# Design review of a minibinder against an Lrp/AsnC family transcriptional regulator

The starting design was an 86-residue minibinder that laid its second strand and first helix against an Lrp/AsnC family transcriptional regulator, possibly just one domain of that protein. All structures and outcomes here were computed, so experiments might show something different.

Target sequence: MARAYVRVCIDPGFEKKIKEDLTQMAEVISAELTAGEQDMIVIVEGESYEKILDFVIKKIRKKAGVKITWTNFVVEMEE

Starting binder sequence: DNDNGGPITVEDVVIEVDDKGEPDISRMGFVAATRAQALDVFKQILRLVIKNGYKLEVKVNSSRMLEILKAEAEKAGVDVPVEMLQ

Folding the sequences together gives this model.
Amino acid sequence: MARAYVRVCIDPGFEKKIKEDLTQMAEVISAELTAGEQDMIVIVEGESYEKILDFVIKKIRKKAGVKITWTNFVVEMEE
Amino acid sequence: DNDNGGPITVEDVVIEVDDKGEPDISRMGFVAATRAQALDVFKQILRLVIKNGYKLEVKVNSSRMLEILKAEAEKAGVDVPVEMLQ
Repeated sequence: MARAYVRVCIDPGFEKKIKEDLTQMAEVISAELTAGEQDMIVIVEGESYEKILDFVIKKIRKKAGVKITWTNFVVEMEE
Repeated sequence: DNDNGGPITVEDVVIEVDDKGEPDISRMGFVAATRAQALDVFKQILRLVIKNGYKLEVKVNSSRMLEILKAEAEKAGVDVPVEMLQ
């Protein structure tokens, strides 16, 4: 399983609906609004980085009210 | 290692043109401990880019990684601008 942290920039007034929609999706571990600008931090899991990015683009970025996404993949450090 | 002996940072921008009338921007990035790890993640990004016809631009903080990623994009037949991070 791969994991990513996604920062989501949201148009004013869409925050509650986007949070509700995202938290119902199996790929979404959590979706929390952050203070200040209208940003949300979304934690996503998937089979691969490719599938996570596909999910983010098609299911998050393209939602009404989403302006921009920034995806940071969790990459494990070698021991 | 990056050019300063630290971890490798890769940042990119995926630009799509869609029904919103604006370039559709989804950015991603990661930090990797090794060049092999960075290349593996990049290959996965490339597969998605090719499959969907997305545009991809990449910035890295390692001149050797820049060469490796450029070569990988060329091998895949994809025009990917790869630049050094500021």

The binder's Arg27 and Gly29 paired backbone to backbone with the target strand running from Thr69 to Phe73. Beside them, the binder's Met28, Phe30, Val41 and Ile45 covered a hydrophobic patch formed by the target's Tyr49, Leu53, Phe73 and Val75. Polar contacts surrounded this core, including salt bridges from binder Asp24 to target Arg61 and from binder Arg47 to target Glu50. Each mutant was built on the best design so far and compared with it.

1. N52W replaced an asparagine in the binder's first helix that hydrogen-bonded to target Lys58. With this change, the binder was expected to bind less tightly, and Asn52 stayed. The tryptophan lay against Lys58 without the hydrogen bond, which suggested that a bulky ring was a poor trade for a polar partner to the lysine.

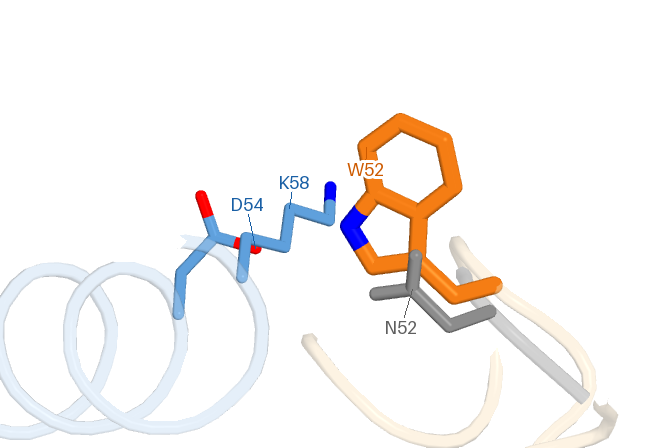
N52W is shown near target Asp54 and Lys58, with the old side chain in gray, the new one in orange and target residues in blue. Throughout, dashed lines are the polar contacts of just the one model drawn; the text goes by what most predictions agree on, which may be fewer bonds.

2. V31A shortened a second-strand valine that only grazed target Val75, while V41L enlarged a helix valine that rested on target Tyr49 and Phe73. The pair was predicted to be detrimental to binding and was dropped. Ala31 still grazed Val75, but Leu41 kept only Tyr49. Binder Gly29 also lost its backbone bond to target Phe73, and binder Ile45 lost target Leu53, so the core had probably shifted.

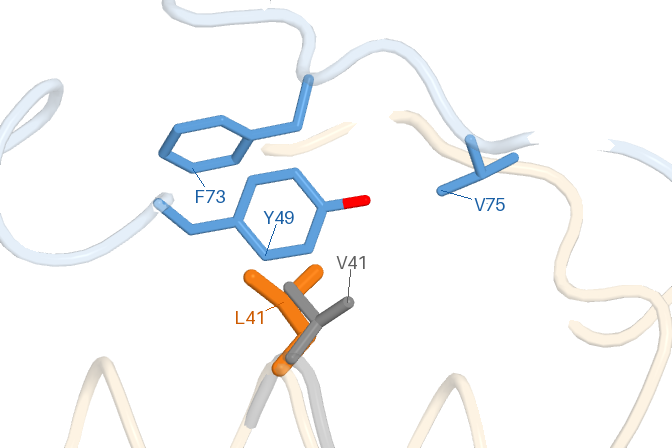
V41L is shown with target Tyr49, Phe73 and Val75.

3. V41L alone replaced the same valine over target Tyr49 and Phe73. This mutant was modelled as binding less tightly than the starting design and was not kept. Leucine reached both rings, and binder Arg47 gained packing against target Glu50, but binder Ile45 again lost target Leu53. The longer side chain may have propped the neighbouring helix turn away from the patch.

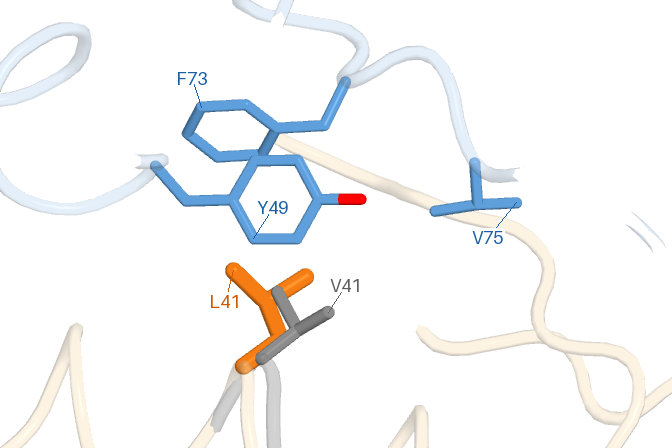
The single change V41L is shown beside target Tyr49, Phe73 and Val75.

4. A33S altered a binder loop alanine that lay against target Met77, and D40N neutralized a helix aspartate with no lasting target contact. With both changes, the binder was expected to bind more tightly, and they were carried forward. Ser33 hydrogen-bonded to the backbone of target Glu78, while Asn40 found no partner. The new hydroxyl offered a plausible explanation, although neither change was tested alone.

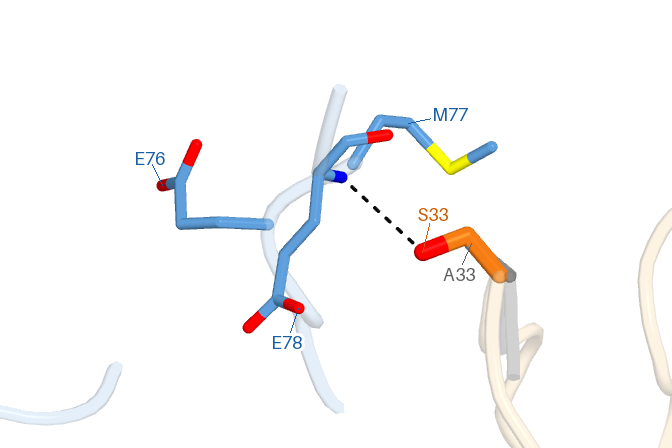
A33S is shown with target Glu76, Met77 and Glu78.

5. E11V and D12A removed adjacent acidic side chains from the binder's first strand, neither in regular contact with the target. The changes were predicted to benefit binding, and both joined the best design so far. Val11 and Ala12 did not engage the target either, so the contacts left the gain unexplained.

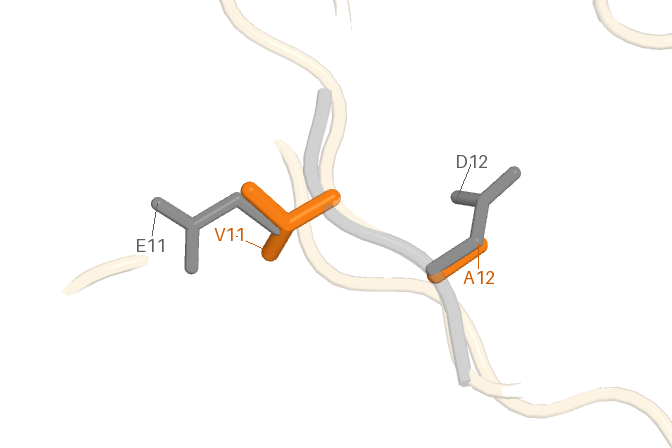
E11V and D12A are shown with no target residue near enough to draw.

6. L48I changed a helix leucine nestled among target Glu50, Leu53 and Asp54, and Y54S removed a loop aromatic that leaned on target Ile57. The mutant was modelled as binding far less tightly than the best design so far and was discarded. Ile48 kept the leucine's partners, but Ser54 no longer held Ile57, and neither did binder Val14 or Ser26. Binder Lys51 also lost a salt bridge to target Glu50 and sat near the like-charged target Lys58. Uncovering Ile57 probably hurt, though the cost could not be divided between the changes.

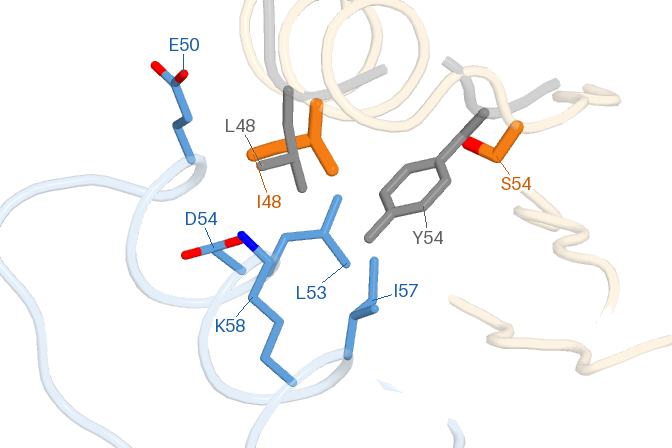
L48I and Y54S are shown with target Glu50, Leu53, Asp54, Ile57 and Lys58.

7. G29S added a side chain to the binder glycine whose backbone paired with target Thr71 and Phe73. With G29S, the binder was expected to bind about as tightly, so glycine remained. Serine preserved the pairing and added hydrogen bonds to target Trp70 and Asn72. Elsewhere, binder Val41 gained contact with target Phe73, while binder Asp24 lost a salt bridge to target Lys62. A small side chain apparently fitted, but its extra bonds brought no net advantage.

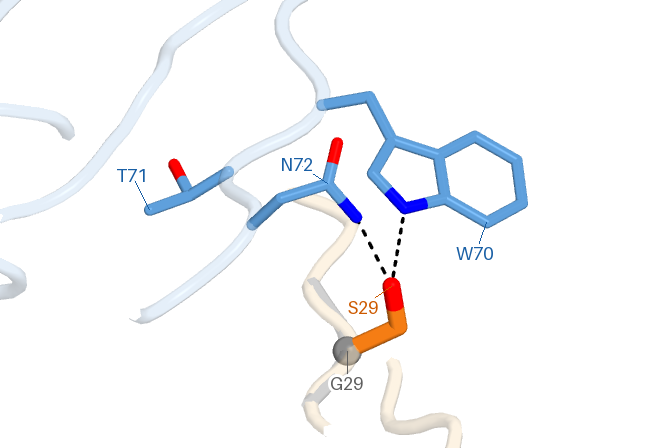
G29S is shown beside target Trp70, Thr71 and Asn72.

8. M28S shortened the strand methionine that contacted target Leu53, Thr71 and Phe73, and S33I replaced the loop serine that touched target Glu78 and bonded to its backbone. Together they were predicted to be highly detrimental to binding and were dropped. The binder could not be placed reliably, so no new contacts could be read. Hollowing out the hydrophobic core was a plausible cause, but the loop change may also have contributed.

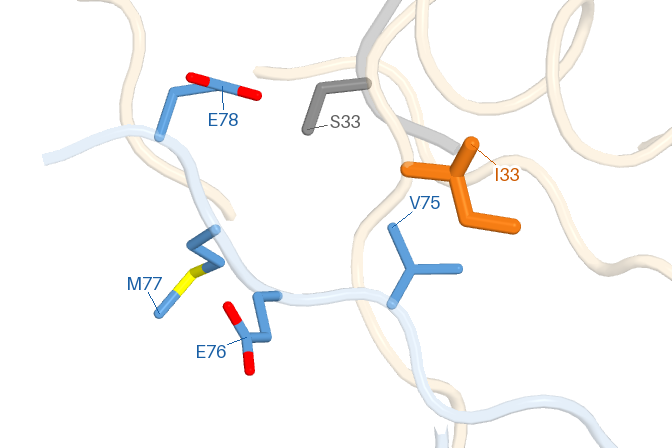
S33I is shown with target Val75, Glu76, Met77 and Glu78.

9. R27E reversed the charge of a strand residue that paired with target Thr69 and Thr71 and lay across Trp70, while S33E replaced the serine bonded to target Glu78. The mutant was modelled as binding about as well as the best design so far and was not adopted. Glu27 kept the backbone bonds and the Trp70 contact, which presumably did not need a positive charge. Glu33 rested on target Met77 instead of bonding to Glu78. Opposing effects of the two changes could not be excluded.

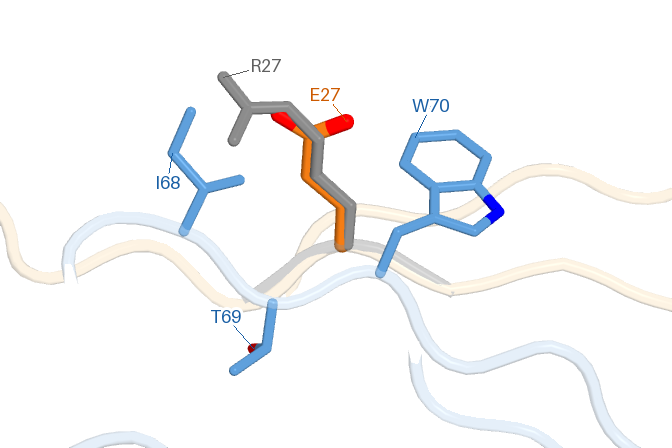
R27E is shown with target Ile68, Thr69 and Trp70.

10. Q44H replaced a helix glutamine that pressed against target Tyr49 and Glu50 and hydrogen-bonded to their backbone. With this single change, the binder was expected to bind far less tightly, and Gln44 stayed. No dependable bound arrangement emerged. Glutamine's flexible amide probably capped the exposed backbone at the start of the target helix, with a reach and geometry that the histidine ring could not reproduce.

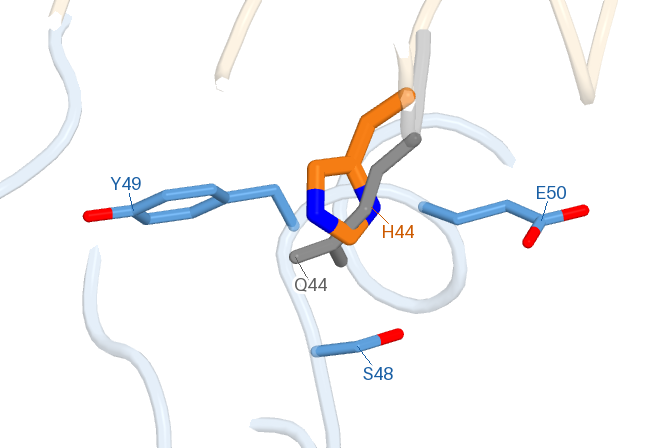
Q44H is shown beside target Ser48, Tyr49 and Glu50.

11. G53N changed a glycine in the loop after the binder's first helix, where it had no persistent target contact. The change was predicted to be neutral for binding and was left out. Asn53 also stayed clear of the target, which probably explained why the added side chain mattered so little.

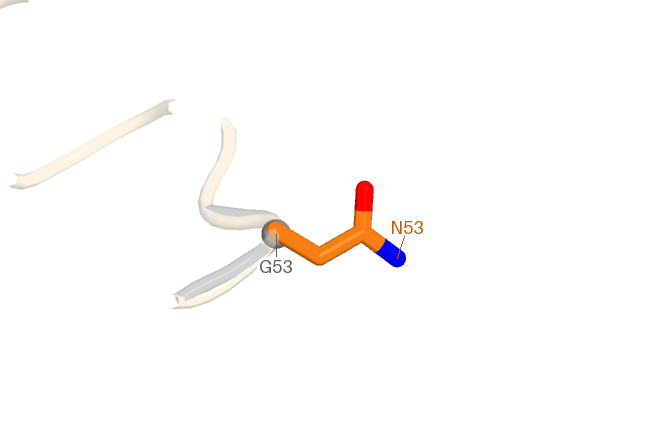
G53N is shown with no target residue within drawing range.

12. D24F replaced a strand aspartate that lay against target Arg61 and formed salt bridges with it and Lys62. The mutant was modelled as binding about as well as the best design so far, and Asp24 was retained. Phenylalanine packed against both basic residues. Contact with their long aliphatic stems may have made up for the lost charge pairing.

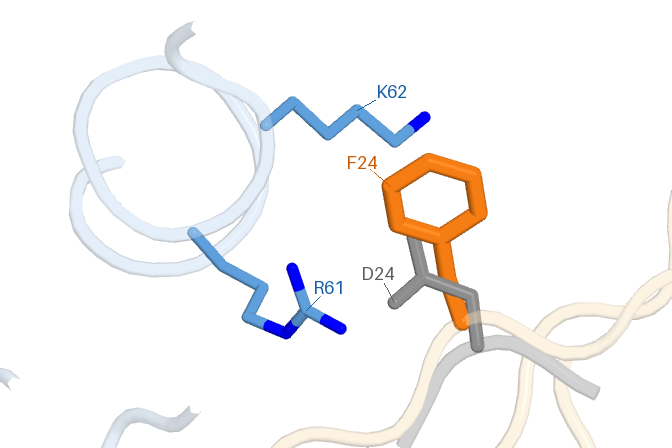
D24F is shown with target Arg61 and Lys62.

13. G29E put a charge on the strand position paired with target Thr71 and Phe73, and Y54R replaced the loop tyrosine on target Ile57. With these changes, the binder was expected to bind much less tightly, and neither was kept. Its position on the target was too uncertain to assign contacts. Glutamate may have crowded a site that had accepted serine, arginine may have covered Ile57 poorly, or both.

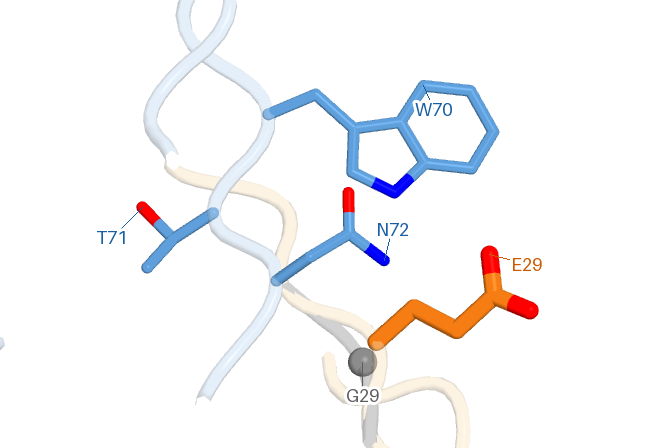
G29E is shown near target Trp70, Thr71 and Asn72.

14. Q37V shortened a helix glutamine that touched target Val75 and Glu78 and hydrogen-bonded to the backbone of Glu76. The change was predicted to be detrimental to binding and was rejected. Valine only brushed Val75. It apparently lacked both the length and the polar tip needed to hold this target loop.

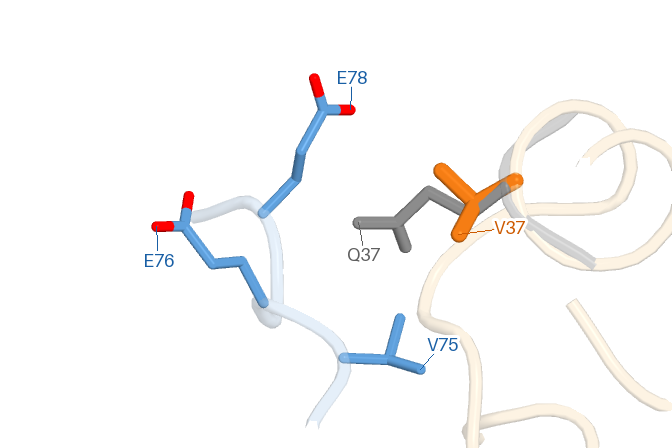
Q37V is shown with target Val75, Glu76 and Glu78.

15. F30I replaced the strand phenylalanine resting on target Phe73 and Val75, and S33E again replaced the serine bonded to target Glu78. The mutant was modelled as binding far less tightly than the best design so far and was set aside. Ile30 kept the same partners, and Glu33 touched target Met77 and bonded to the Glu78 backbone. Binder Val41 gained target Phe73, while binder Gln37 lost its packing against Glu78. Because S33E had been tolerated alongside R27E, suspicion fell on the missing aromatic ring, although F30I was never isolated.

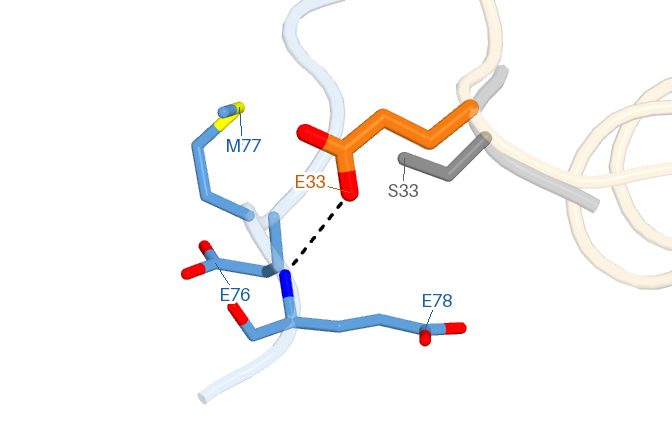
S33E is shown with target Glu76, Met77 and Glu78.

16. E16K reversed a first-strand charge that formed a salt bridge with target Lys62, and L48I again altered the leucine among target Glu50, Leu53 and Asp54. With the pair, the binder was expected to bind far less tightly, so both were dropped. Lys16 now faced Lys62 with the same charge, binder Asp24 lost its bridge to that lysine, and binder Val14 lost target Ile57. Repulsion was a likely contributor. Ile48 kept its contacts, but both mutants carrying it fared much worse, so it could not be assumed harmless.

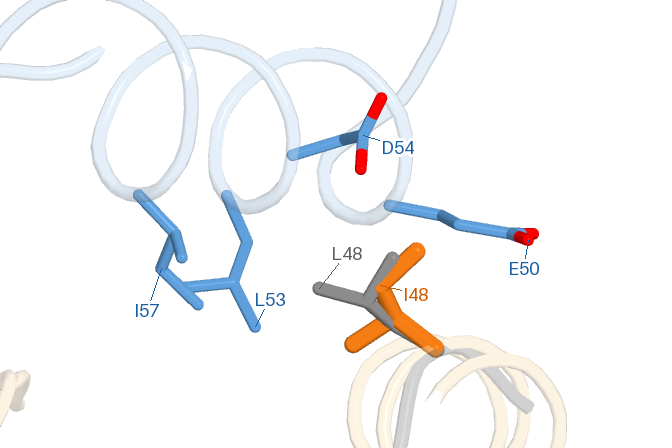
L48I is shown with target Glu50, Leu53, Asp54 and Ile57.

17. Y54W enlarged the binder's loop aromatic that leaned on target Ile57. The change was predicted to benefit binding and was kept. Tryptophan held on to Ile57 and also reached target Lys58. Its broader ring probably covered more nonpolar surface on the target helix, a reading consistent with the poor results of the double mutants that put serine or arginine here.

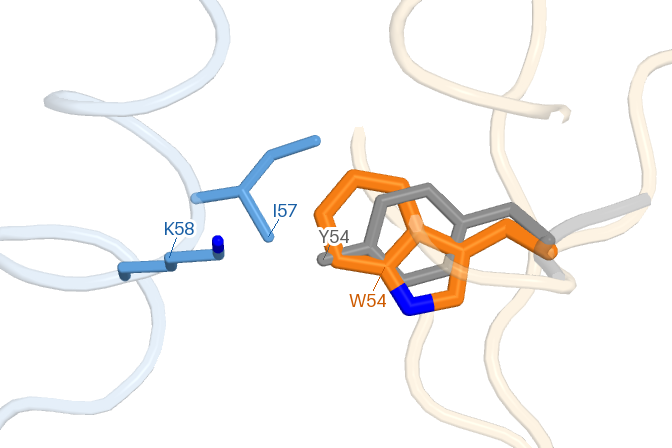
Y54W is shown with target Ile57 and Lys58.

The best design overall carried E11V, D12A, A33S, D40N and Y54W. It was predicted to bind far better than the starting design, and its interface was modelled with confidence.

Final binder sequence: DNDNGGPITVVAVVIEVDDKGEPDISRMGFVASTRAQALNVFKQILRLVIKNGWKLEVKVNSSRMLEILKAEAEKAGVDVPVEMLQ

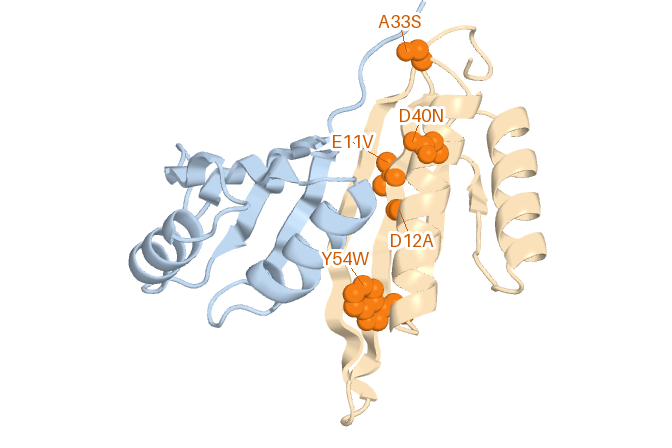
The whole final complex is shown with the target in pale blue, the binder in pale orange and the side chains that differ from the start as orange spheres.

The predictions favored a binder that paired its backbone at positions 27 and 29 with the target strand and covered the adjoining hydrophobic surface with Met28, Phe30, Val41, Ile45 and Leu48. Valine suited position 41 better than leucine, and position 29 accepted glycine or serine, while the case for keeping Met28, Phe30 and Leu48 rested on contacts and double mutants. Around that core, they favored hydrogen-bonding amides at binder positions 37, 44 and 52 and a large aromatic at 54. Less directly, they supported serine at 33, an acid at 16 facing target Lys62, and the uncharged pair Val11 and Ala12. Binder positions 24, 27 and 53 appeared more permissive. The changes to avoid, by these predictions, were above all histidine in place of Gln44, then hydrophobic replacements for Gln37 or Asn52, extra bulk at 41, and probably anything that thinned the core or uncovered the target's Ile57.